A tyrosine on a β-strand, flanked by a valine and a methionine, gives a distinctive hydrophobic character to the site considered here on replication factor A protein 3 from Hermanssonia centrifuga. The binder is a helical miniprotein of 92 residues. All structures are computed, and every outcome comes from comparing modelled interfaces rather than from measurement.

The target sequence is: MSSEYVSPRVNSARLPDFVGRSVRLVGKVIRVDDNSNEMIVQASDSGEVKVKLLNDSSDVTSSYVEIIGTVLDVDTMKMMACIDMGEDLGQNTLIFF

The starting design is: HRKLTVKEESDNAKPHAKIMFRRAERFLKERGSPKAKKLLEELRKKKEEGEKLAKEAEKTPEMTPEAKEAFDILNFVILFDPERALAEAERQ

Structure prediction before any mutation:
Amino acid sequence: MSSEYVSPRVNSARLPDFVGRSVRLVGKVIRVDDNSNEMIVQASDSGEVKVKLLNDSSDVTSSYVEIIGTVLDVDTMKMMACIDMGEDLGQNTLIFF
Amino acid sequence: HRKLTVKEESDNAKPHAKIMFRRAERFLKERGSPKAKKLLEELRKKKEEGEKLAKEAEKTPEMTPEAKEAFDILNFVILFDPERALAEAERQ
Repeated sequence: MSSEYVSPRVNSARLPDFVGRSVRLVGKVIRVDDNSNEMIVQASDSGEVKVKLLNDSSDVTSSYVEIIGTVLDVDTMKMMACIDMGEDLGQNTLIFF
Repeated sequence: HRKLTVKEESDNAKPHAKIMFRRAERFLKERGSPKAKKLLEELRKKKEEGEKLAKEAEKTPEMTPEAKEAFDILNFVILFDPERALAEAERQ
């Protein structure tokens, strides 16, 4: 049984349309709460999405991630996978001491 | 909770578009076919247009039709799936 099915890439405004389904969402990691096993990502449309992590959560070290997961509610996902997307690519970063 | 200004929304959307464009660019360059090159050039033009319009829109704090157009263009870049787009182009 092959599933060539690829979850659609969405922003936060579309989450209500996908409750119960898998999506891919790119966001900036705003907060990680180790006690509750959750994180908040800000999607490209500025909506904040609560992501419920796996019990054995991956280390999240990048500023930007793609979350592959199931939509639980209008603003909440359960993570199935997390892909590091990297850092902001600003070229004129100044170092101040 | 306060309402975000157009500048705050733009400062969030532009880095998302930059990251997603670079990853789409990497994928399409690795393929290198004429259709992959065409898709990459079209996406680059979209990204540049969206960034230019967003910079102009930041001058006004309210969501105008021009600001909405800028964000729609940036959102197209952010949501672009290069693998699916290339497969569809090659099916043509």

The binder's first helix lies across the target's Val26, Tyr64 and Met85 and reaches the turn around Ser44. Its third helix and the following loop meet the target's Arg9, Val10, Asn11 and Arg24. Each variant is built on the working design, the best found up to that point. Substituted residues always belong to the binder, and the residues they contact to the target.

The first variant has leucine in place of Glu9, which grazes Ser46, and tryptophan in place of Met20, which rests against Arg9, Val26 and Met85. These first-helix substitutions render the binder far less potent at binding the target in the prediction. No reliable pose emerges. The rigid indole may not fit where flexible methionine does, although the leucine could also contribute.

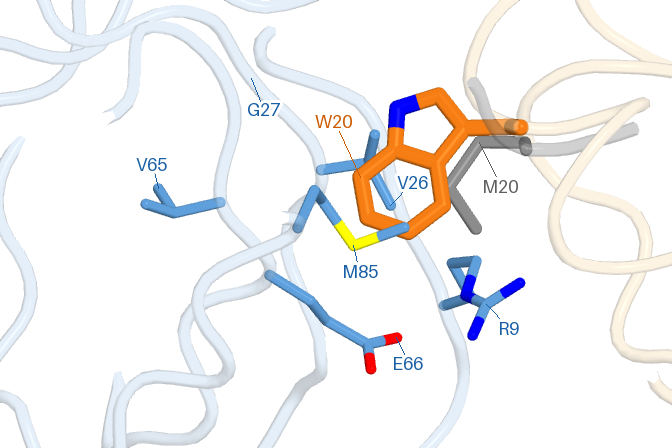
Tryptophan in place of Met20 near the target's Arg9, Val26 and Met85, with the old side chain gray, the new one orange and target residues blue. Dashes in these pictures mark polar contacts in a single prediction; a bond that most other predictions lack is treated as absent in the text.

Phenylalanine in place of Pro15, a first-helix residue that brushes Tyr64 and Asp88, is paired with leucine in place of Arg84, which has no lasting contact from the fourth helix. According to the prediction, the pair makes the binder much worse at holding the target. The complex cannot be modelled with confidence, perhaps because a large ring crowds the space that suits compact proline.

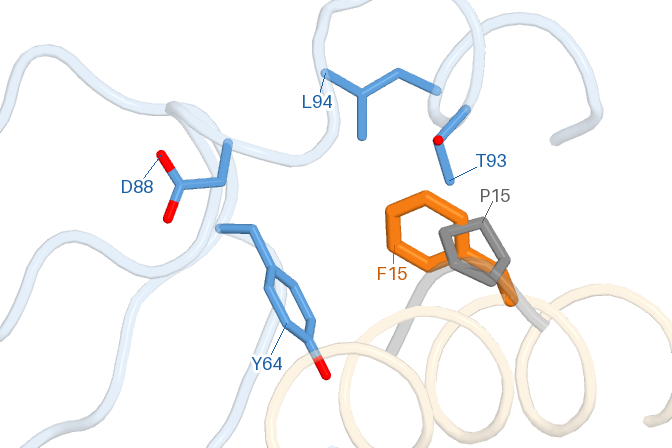
Phenylalanine in place of Pro15, with the target's Tyr64 and Asp88.

Another variant bears glutamine in place of Leu4, a loop residue just reaching Ser46, and leucine in place of Ile78, which leans on Ser44 from the third helix. This binder is predicted to engage the target far less tightly than the working design does. Its placement is uncertain, and the modest original contacts do not explain so large a loss.

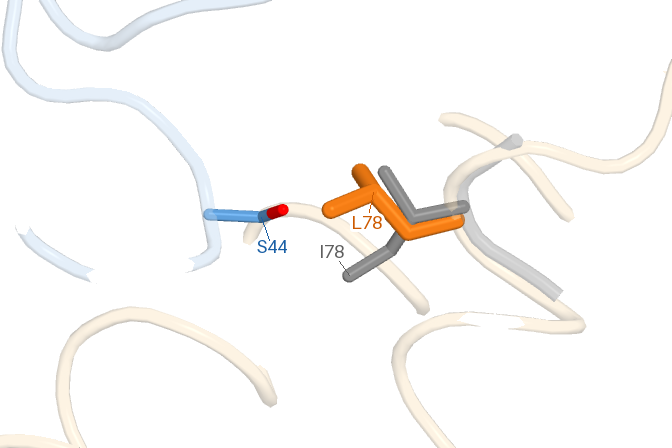
Leucine in place of Ile78 beside the target's Ser44, overlaid on the earlier design's pose.

Leucine in place of Pro15, near Tyr64 and Asp88, is combined with aspartate in place of Asn75, which hydrogen-bonds to Asn11 from the third helix. The combination likely disfavors complex formation, and strongly. Again there is no dependable pose. Leucine may be too bulky, or the new charge may be unwelcome near the target's Asp45.

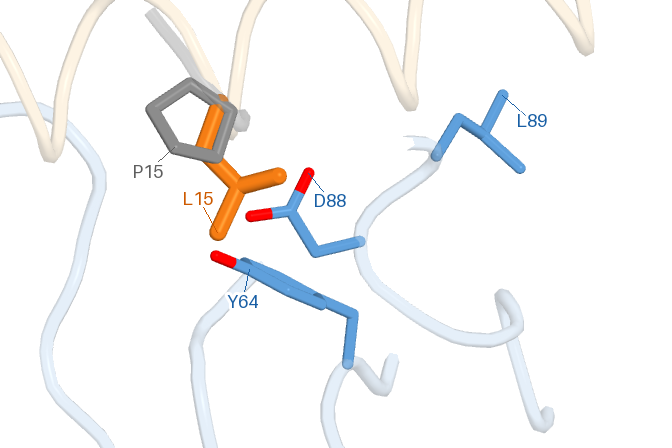
Leucine in place of Pro15 near the target's Tyr64, Asp88 and Leu89, overlaid on the earlier design's pose.

Lysine in place of Asn12 accompanies isoleucine in place of Met20. The first-helix asparagine touches Gln42 and hydrogen-bonds to Ser46 and the backbone of Ala43 and Ser44, while the methionine covers Arg9, Val26 and Met85. If both substitutions are made, the binder is expected to bind much worse. The model settles on no clear arrangement. Lysine cannot reproduce a short amide that both donates and accepts hydrogen bonds, which may be the cause, though branched isoleucine could also fit poorly.

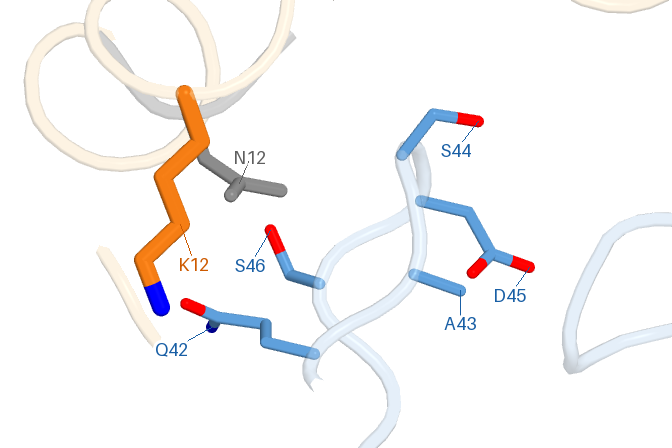
Lysine in place of Asn12 beside the target's Gln42 to Ser46, overlaid on the earlier design's pose.

The binder is next changed by lysine in place of Ala13, which skims Ser44, and phenylalanine in place of His16, which contacts Val26, Ala43, Ser44 and Tyr64 and hydrogen-bonds to the Gln42 backbone. What follows for predicted binding is a large enhancement, and this variant becomes the working design. Lys13 bonds to the Ser44 backbone. Phe16 gives up the histidine's hydrogen bond but extends its packing to Gly27 and Lys28, and Pro15 settles onto Tyr64. The binder's Asn12 no longer packs against Gln42, and its Asn75 loses the bond to Asn11. A nonpolar ring plausibly suits this largely hydrophobic surface better, but the two substitutions share the credit.

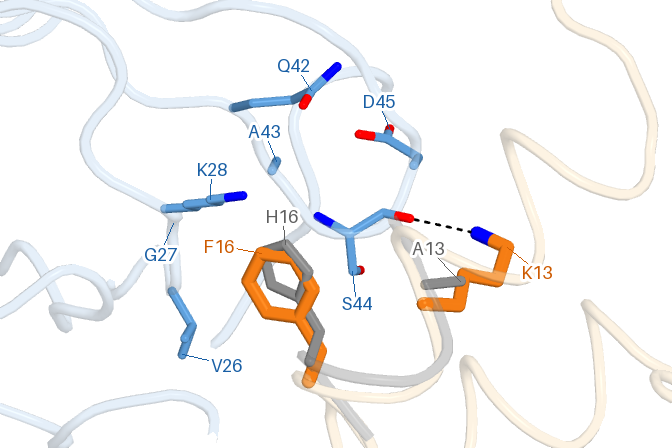
Phenylalanine in place of His16 and lysine in place of Ala13, with the target's Val26, Gly27, Lys28 and Ser44.

Methionine in place of Glu30, which lies clear of the target in the first helix, comes with glutamine in place of Asn75, now only skirting Asn11 and Ser44. They render the binder neither more nor less potent in the model and are not retained. Gln75 hydrogen-bonds to Ser44 and lies against Asp45, and the binder's Glu9 bonds to Ser46, while Met30 remains uninvolved. Such polar contacts may only repay the cost of displacing water.

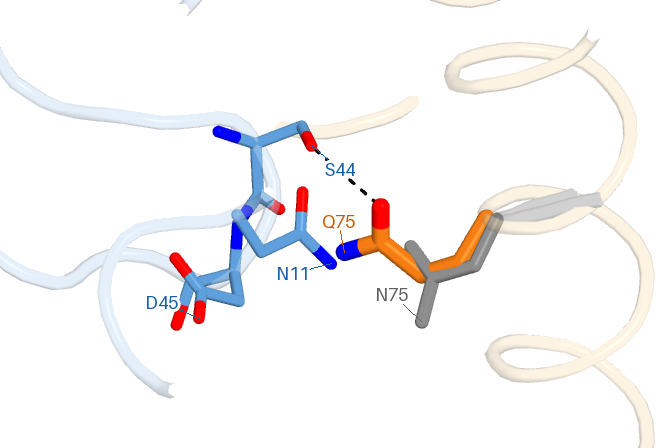
Glutamine in place of Asn75, with the target's Asn11, Ser44 and Asp45.

Histidine in place of Arg23, which lies on Met85 from the first helix, is joined by glutamate in place of the noncontacting Arg84. According to the prediction, these make the binder better at holding the target, and both enter the working design. His23 keeps the packing and adds a hydrogen bond to the Met85 backbone, while the binder's Ile19 gains contact with Glu87. Since Glu84 stays off the interface, the histidine is the likelier contributor, though it is not tested alone.

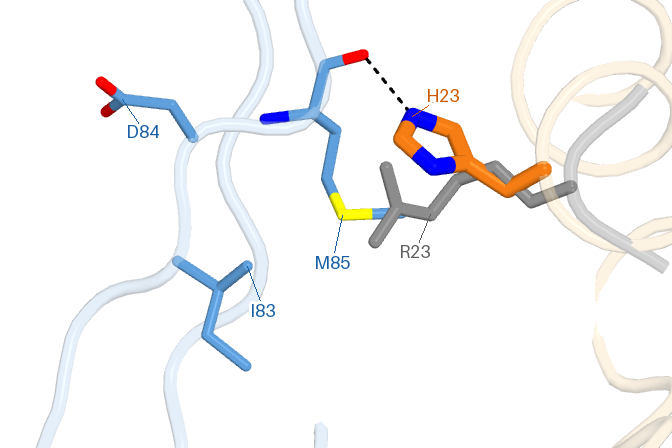
Histidine in place of Arg23, with the target's Ile83, Asp84 and Met85.

Alanine in place of Pro15, now seated on Tyr64 and Asp88, is tried with valine in place of Ile78, the neighbor of Ser44. The resulting binder engages the modelled target less tightly than the working design does. Val78 still meets Ser44, but Ala15 retains only Asp88. The binder's Asn12 loses its bond to Ser46, although Asn75 regains Asn11. Uncovering the tyrosine is a plausible cost.

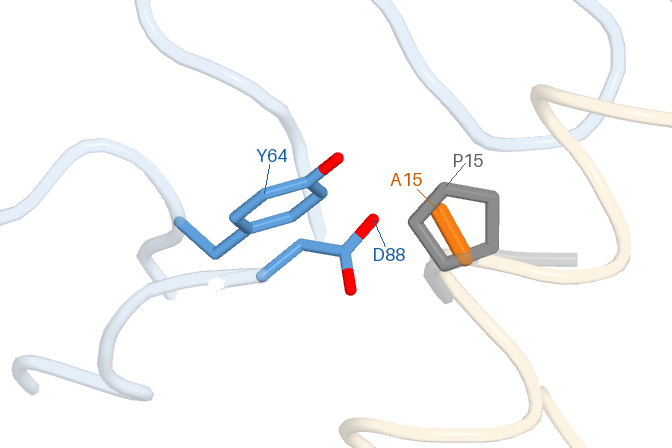
Alanine in place of Pro15, with the target's Tyr64 and Asp88.

Tyrosine in place of Lys13, which bonds to the Ser44 backbone, is coupled with glutamate in place of Phe16, which spans the surface from Val26 to Tyr64. Together they likely disfavor complex formation to a large degree. Tyr13 rests on Ser44 and Asp45. Glu16 bonds to the Ser44 backbone and keeps Val26, but abandons Gly27, Lys28, Ala43 and Tyr64, and the binder's Asn12 loses its hydrogen bonds. A carboxylate is probably a poor cover for this nonpolar patch.

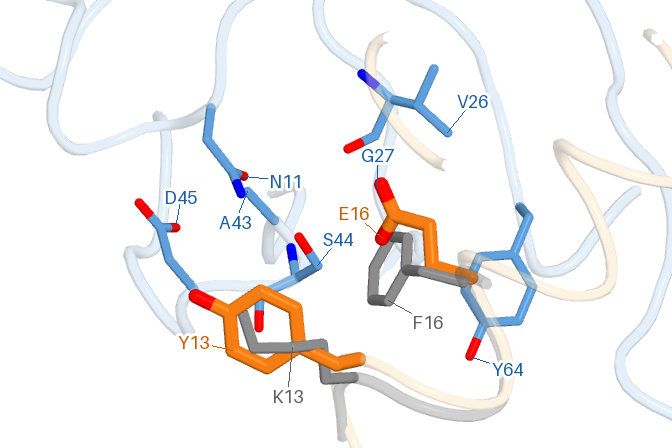
Glutamate in place of Phe16 and tyrosine in place of Lys13, with the target's Val26, Ser44, Asp45 and Tyr64.

Tryptophan in place of Met20, over Arg9, Val26 and Met85, now appears with methionine in place of His23, the partner of the Met85 backbone. With these substitutions, the binder is predicted to bind far worse. Trp20 keeps the old contacts and adds Tyr64 and Val65, while Met23 touches Met85 without a hydrogen bond. The wider contact does not compensate, which suggests strain from the indole, a cost from the missing bond, or both.

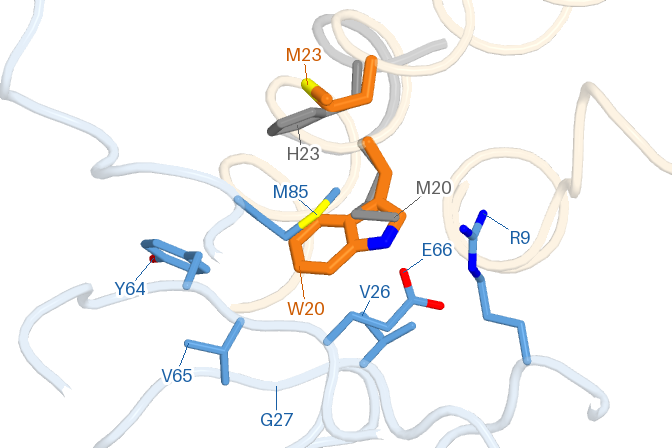
Tryptophan in place of Met20 and methionine in place of His23, with the target's Arg9, Val26, Tyr64 and Met85.

The binder is then changed by serine in place of Asn12, which bonds to Ala43, Ser44 and Ser46, and alanine in place of Ile19, which contacts Tyr64, Met85 and Glu87. The computed consequence for binding is severe impairment. No trustworthy pose remains. Both side chains are shortened, so polar anchoring and hydrophobic burial probably suffer together.

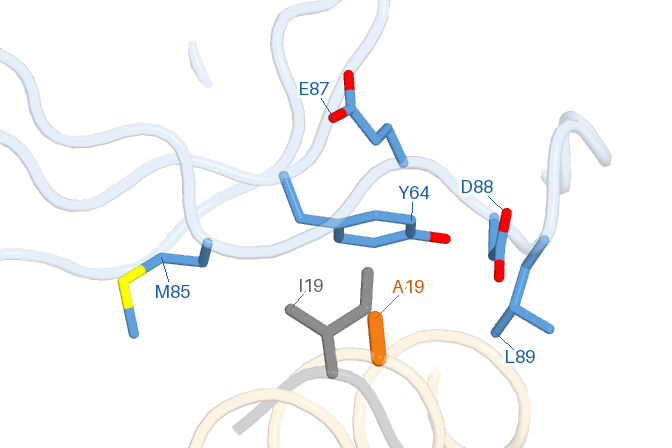
Alanine in place of Ile19, with the target's Tyr64, Met85 and Glu87.

Asparagine in place of Lys13, bonded to the Ser44 backbone, is paired with methionine in place of Arg91, which grazes Ser2 from the fourth helix. The pair leaves the binder's predicted potency about the same and is not adopted. Asn13 preserves the backbone bond, Met91 makes no stable contact, and the binder's Asn75 bonds to Asn11. A positive charge therefore seems unnecessary at position 13.

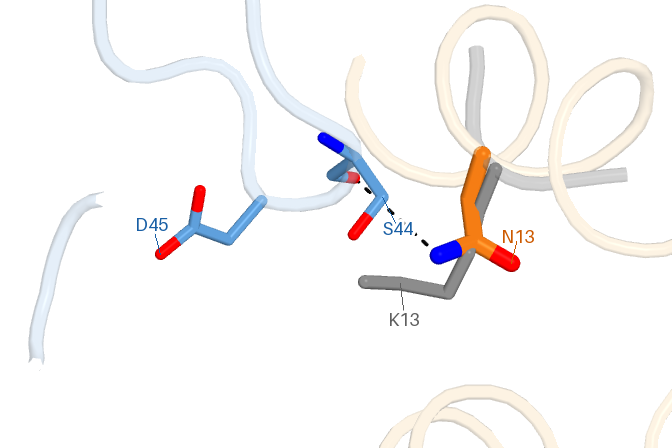
Asparagine in place of Lys13, with the target's Ser44 and Asp45.

Leucine in place of Phe16, the ring between Val26 and Tyr64, is combined with valine in place of Ile78, beside Ser44. According to the prediction, this makes the binder much worse at holding the target. Leu16 keeps Gly27, Ser44 and Tyr64 but loses Val26, Lys28 and Ala43. Val78 now reaches Val26, and peripheral contacts form with Ser44 and Ser46, without offsetting the loss. Hydrophobicity alone appears insufficient at position 16, although the valine may share responsibility.

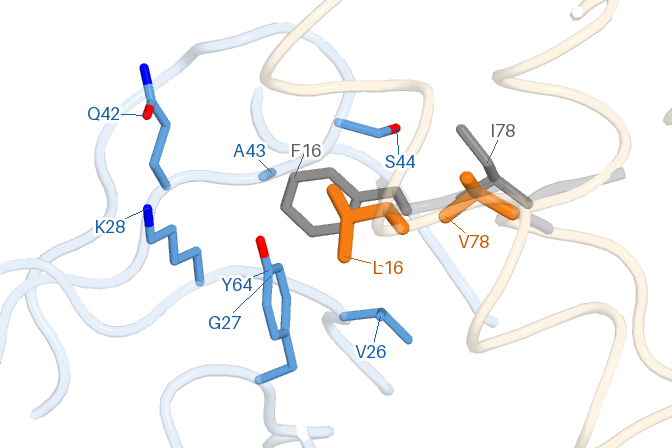
Leucine in place of Phe16 and valine in place of Ile78, with the target's Val26, Gly27, Ser44 and Tyr64.

Phenylalanine in place of Leu79, which covers Arg9 and Val10 from the third helix, comes with leucine in place of Phe80, a loop residue whose backbone bonds to Arg9. This binder is expected to engage the target about as tightly as the working design, which stays unchanged. Phe79 adds contact with Asn11, and Leu80 keeps the bond, as befits an interaction made by the main chain.

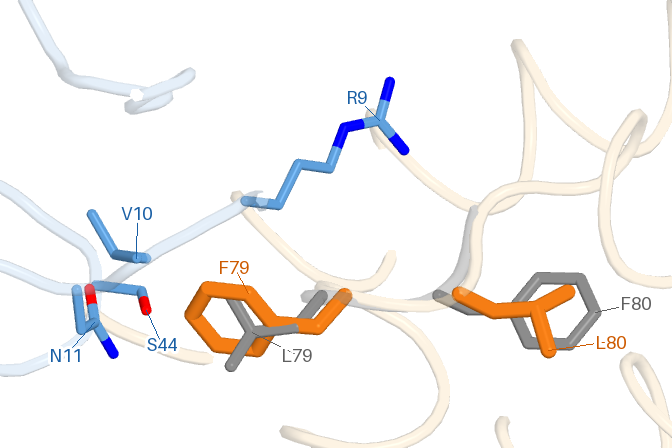
Phenylalanine in place of Leu79 and leucine in place of Phe80, with the target's Arg9, Val10 and Asn11.

Alanine in place of Pro15, against Tyr64 and Asp88, is tested with glutamate in place of Pro34, a second-helix residue away from the interface. These substitutions likely disfavor complex formation markedly. Ala15 again loses Tyr64, and the binder's Asn12 loses its bonds to Ala43 and Ser46, while Leu4 moves against Ser46. The recurrence suggests that Pro15 helps position the first helix. Glu34 makes no steady contact, so any effect it has is presumably indirect.

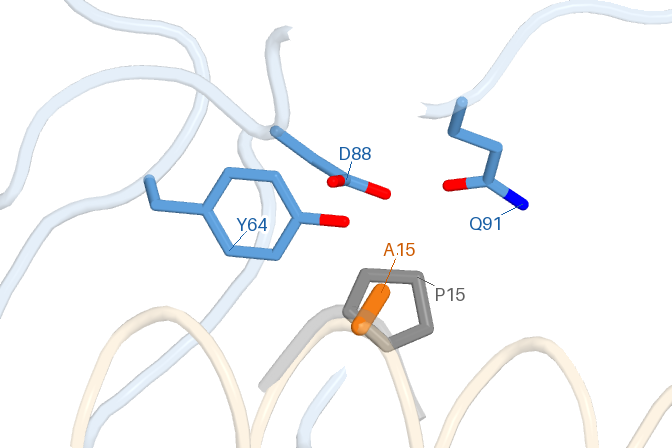
Alanine in place of Pro15, with the target's Tyr64, Asp88 and Gln91.

The best design overall carries Lys13, Phe16, His23 and Glu84. It has a confidently modelled interface and is predicted to bind far better than the starting design.

Its sequence is: HRKLTVKEESDNKKPFAKIMFRHAERFLKERGSPKAKKLLEELRKKKEEGEKLAKEAEKTPEMTPEAKEAFDILNFVILFDPEEALAEAERQ

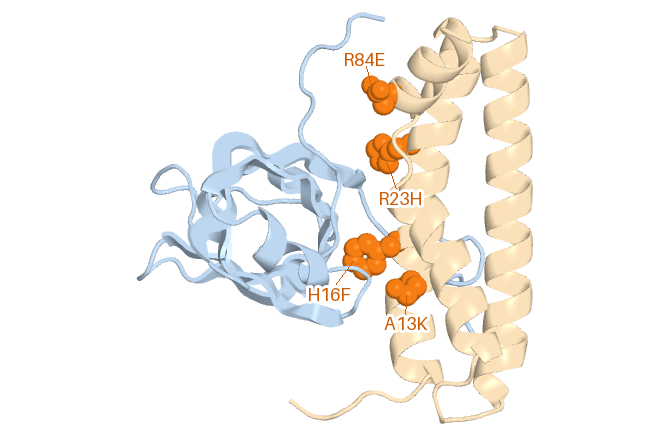
The final complex, with the target pale blue, the binder pale orange and side chains that differ from the start as orange spheres.

The predictions favor a first helix that covers the target's Val26, Tyr64 and Met85 with closely fitted nonpolar side chains: compact proline at binder position 15, a phenyl ring at 16, isoleucine at 19 and flexible methionine at 20. Hydrogen bonds to the target's backbone secure both ends, with asparagine at 12 and lysine or asparagine at 13 facing the Ser44 turn, and histidine at 23 facing Met85. The binder's Ile78 on Ser44, leucine or phenylalanine at 79, and the Asp81 salt bridge to Arg24 complete the interface, though that bridge is untested.

Because the substitutions come in pairs, the cautions are inferences. The models argue against replacing Pro15, Asn12 or Ile78, putting a charge or a smaller aliphatic group at 16, shortening 19, or placing a bulky or branched residue at 20. Extra peripheral contacts offer little predicted benefit compared with preserving the fit of the first helix.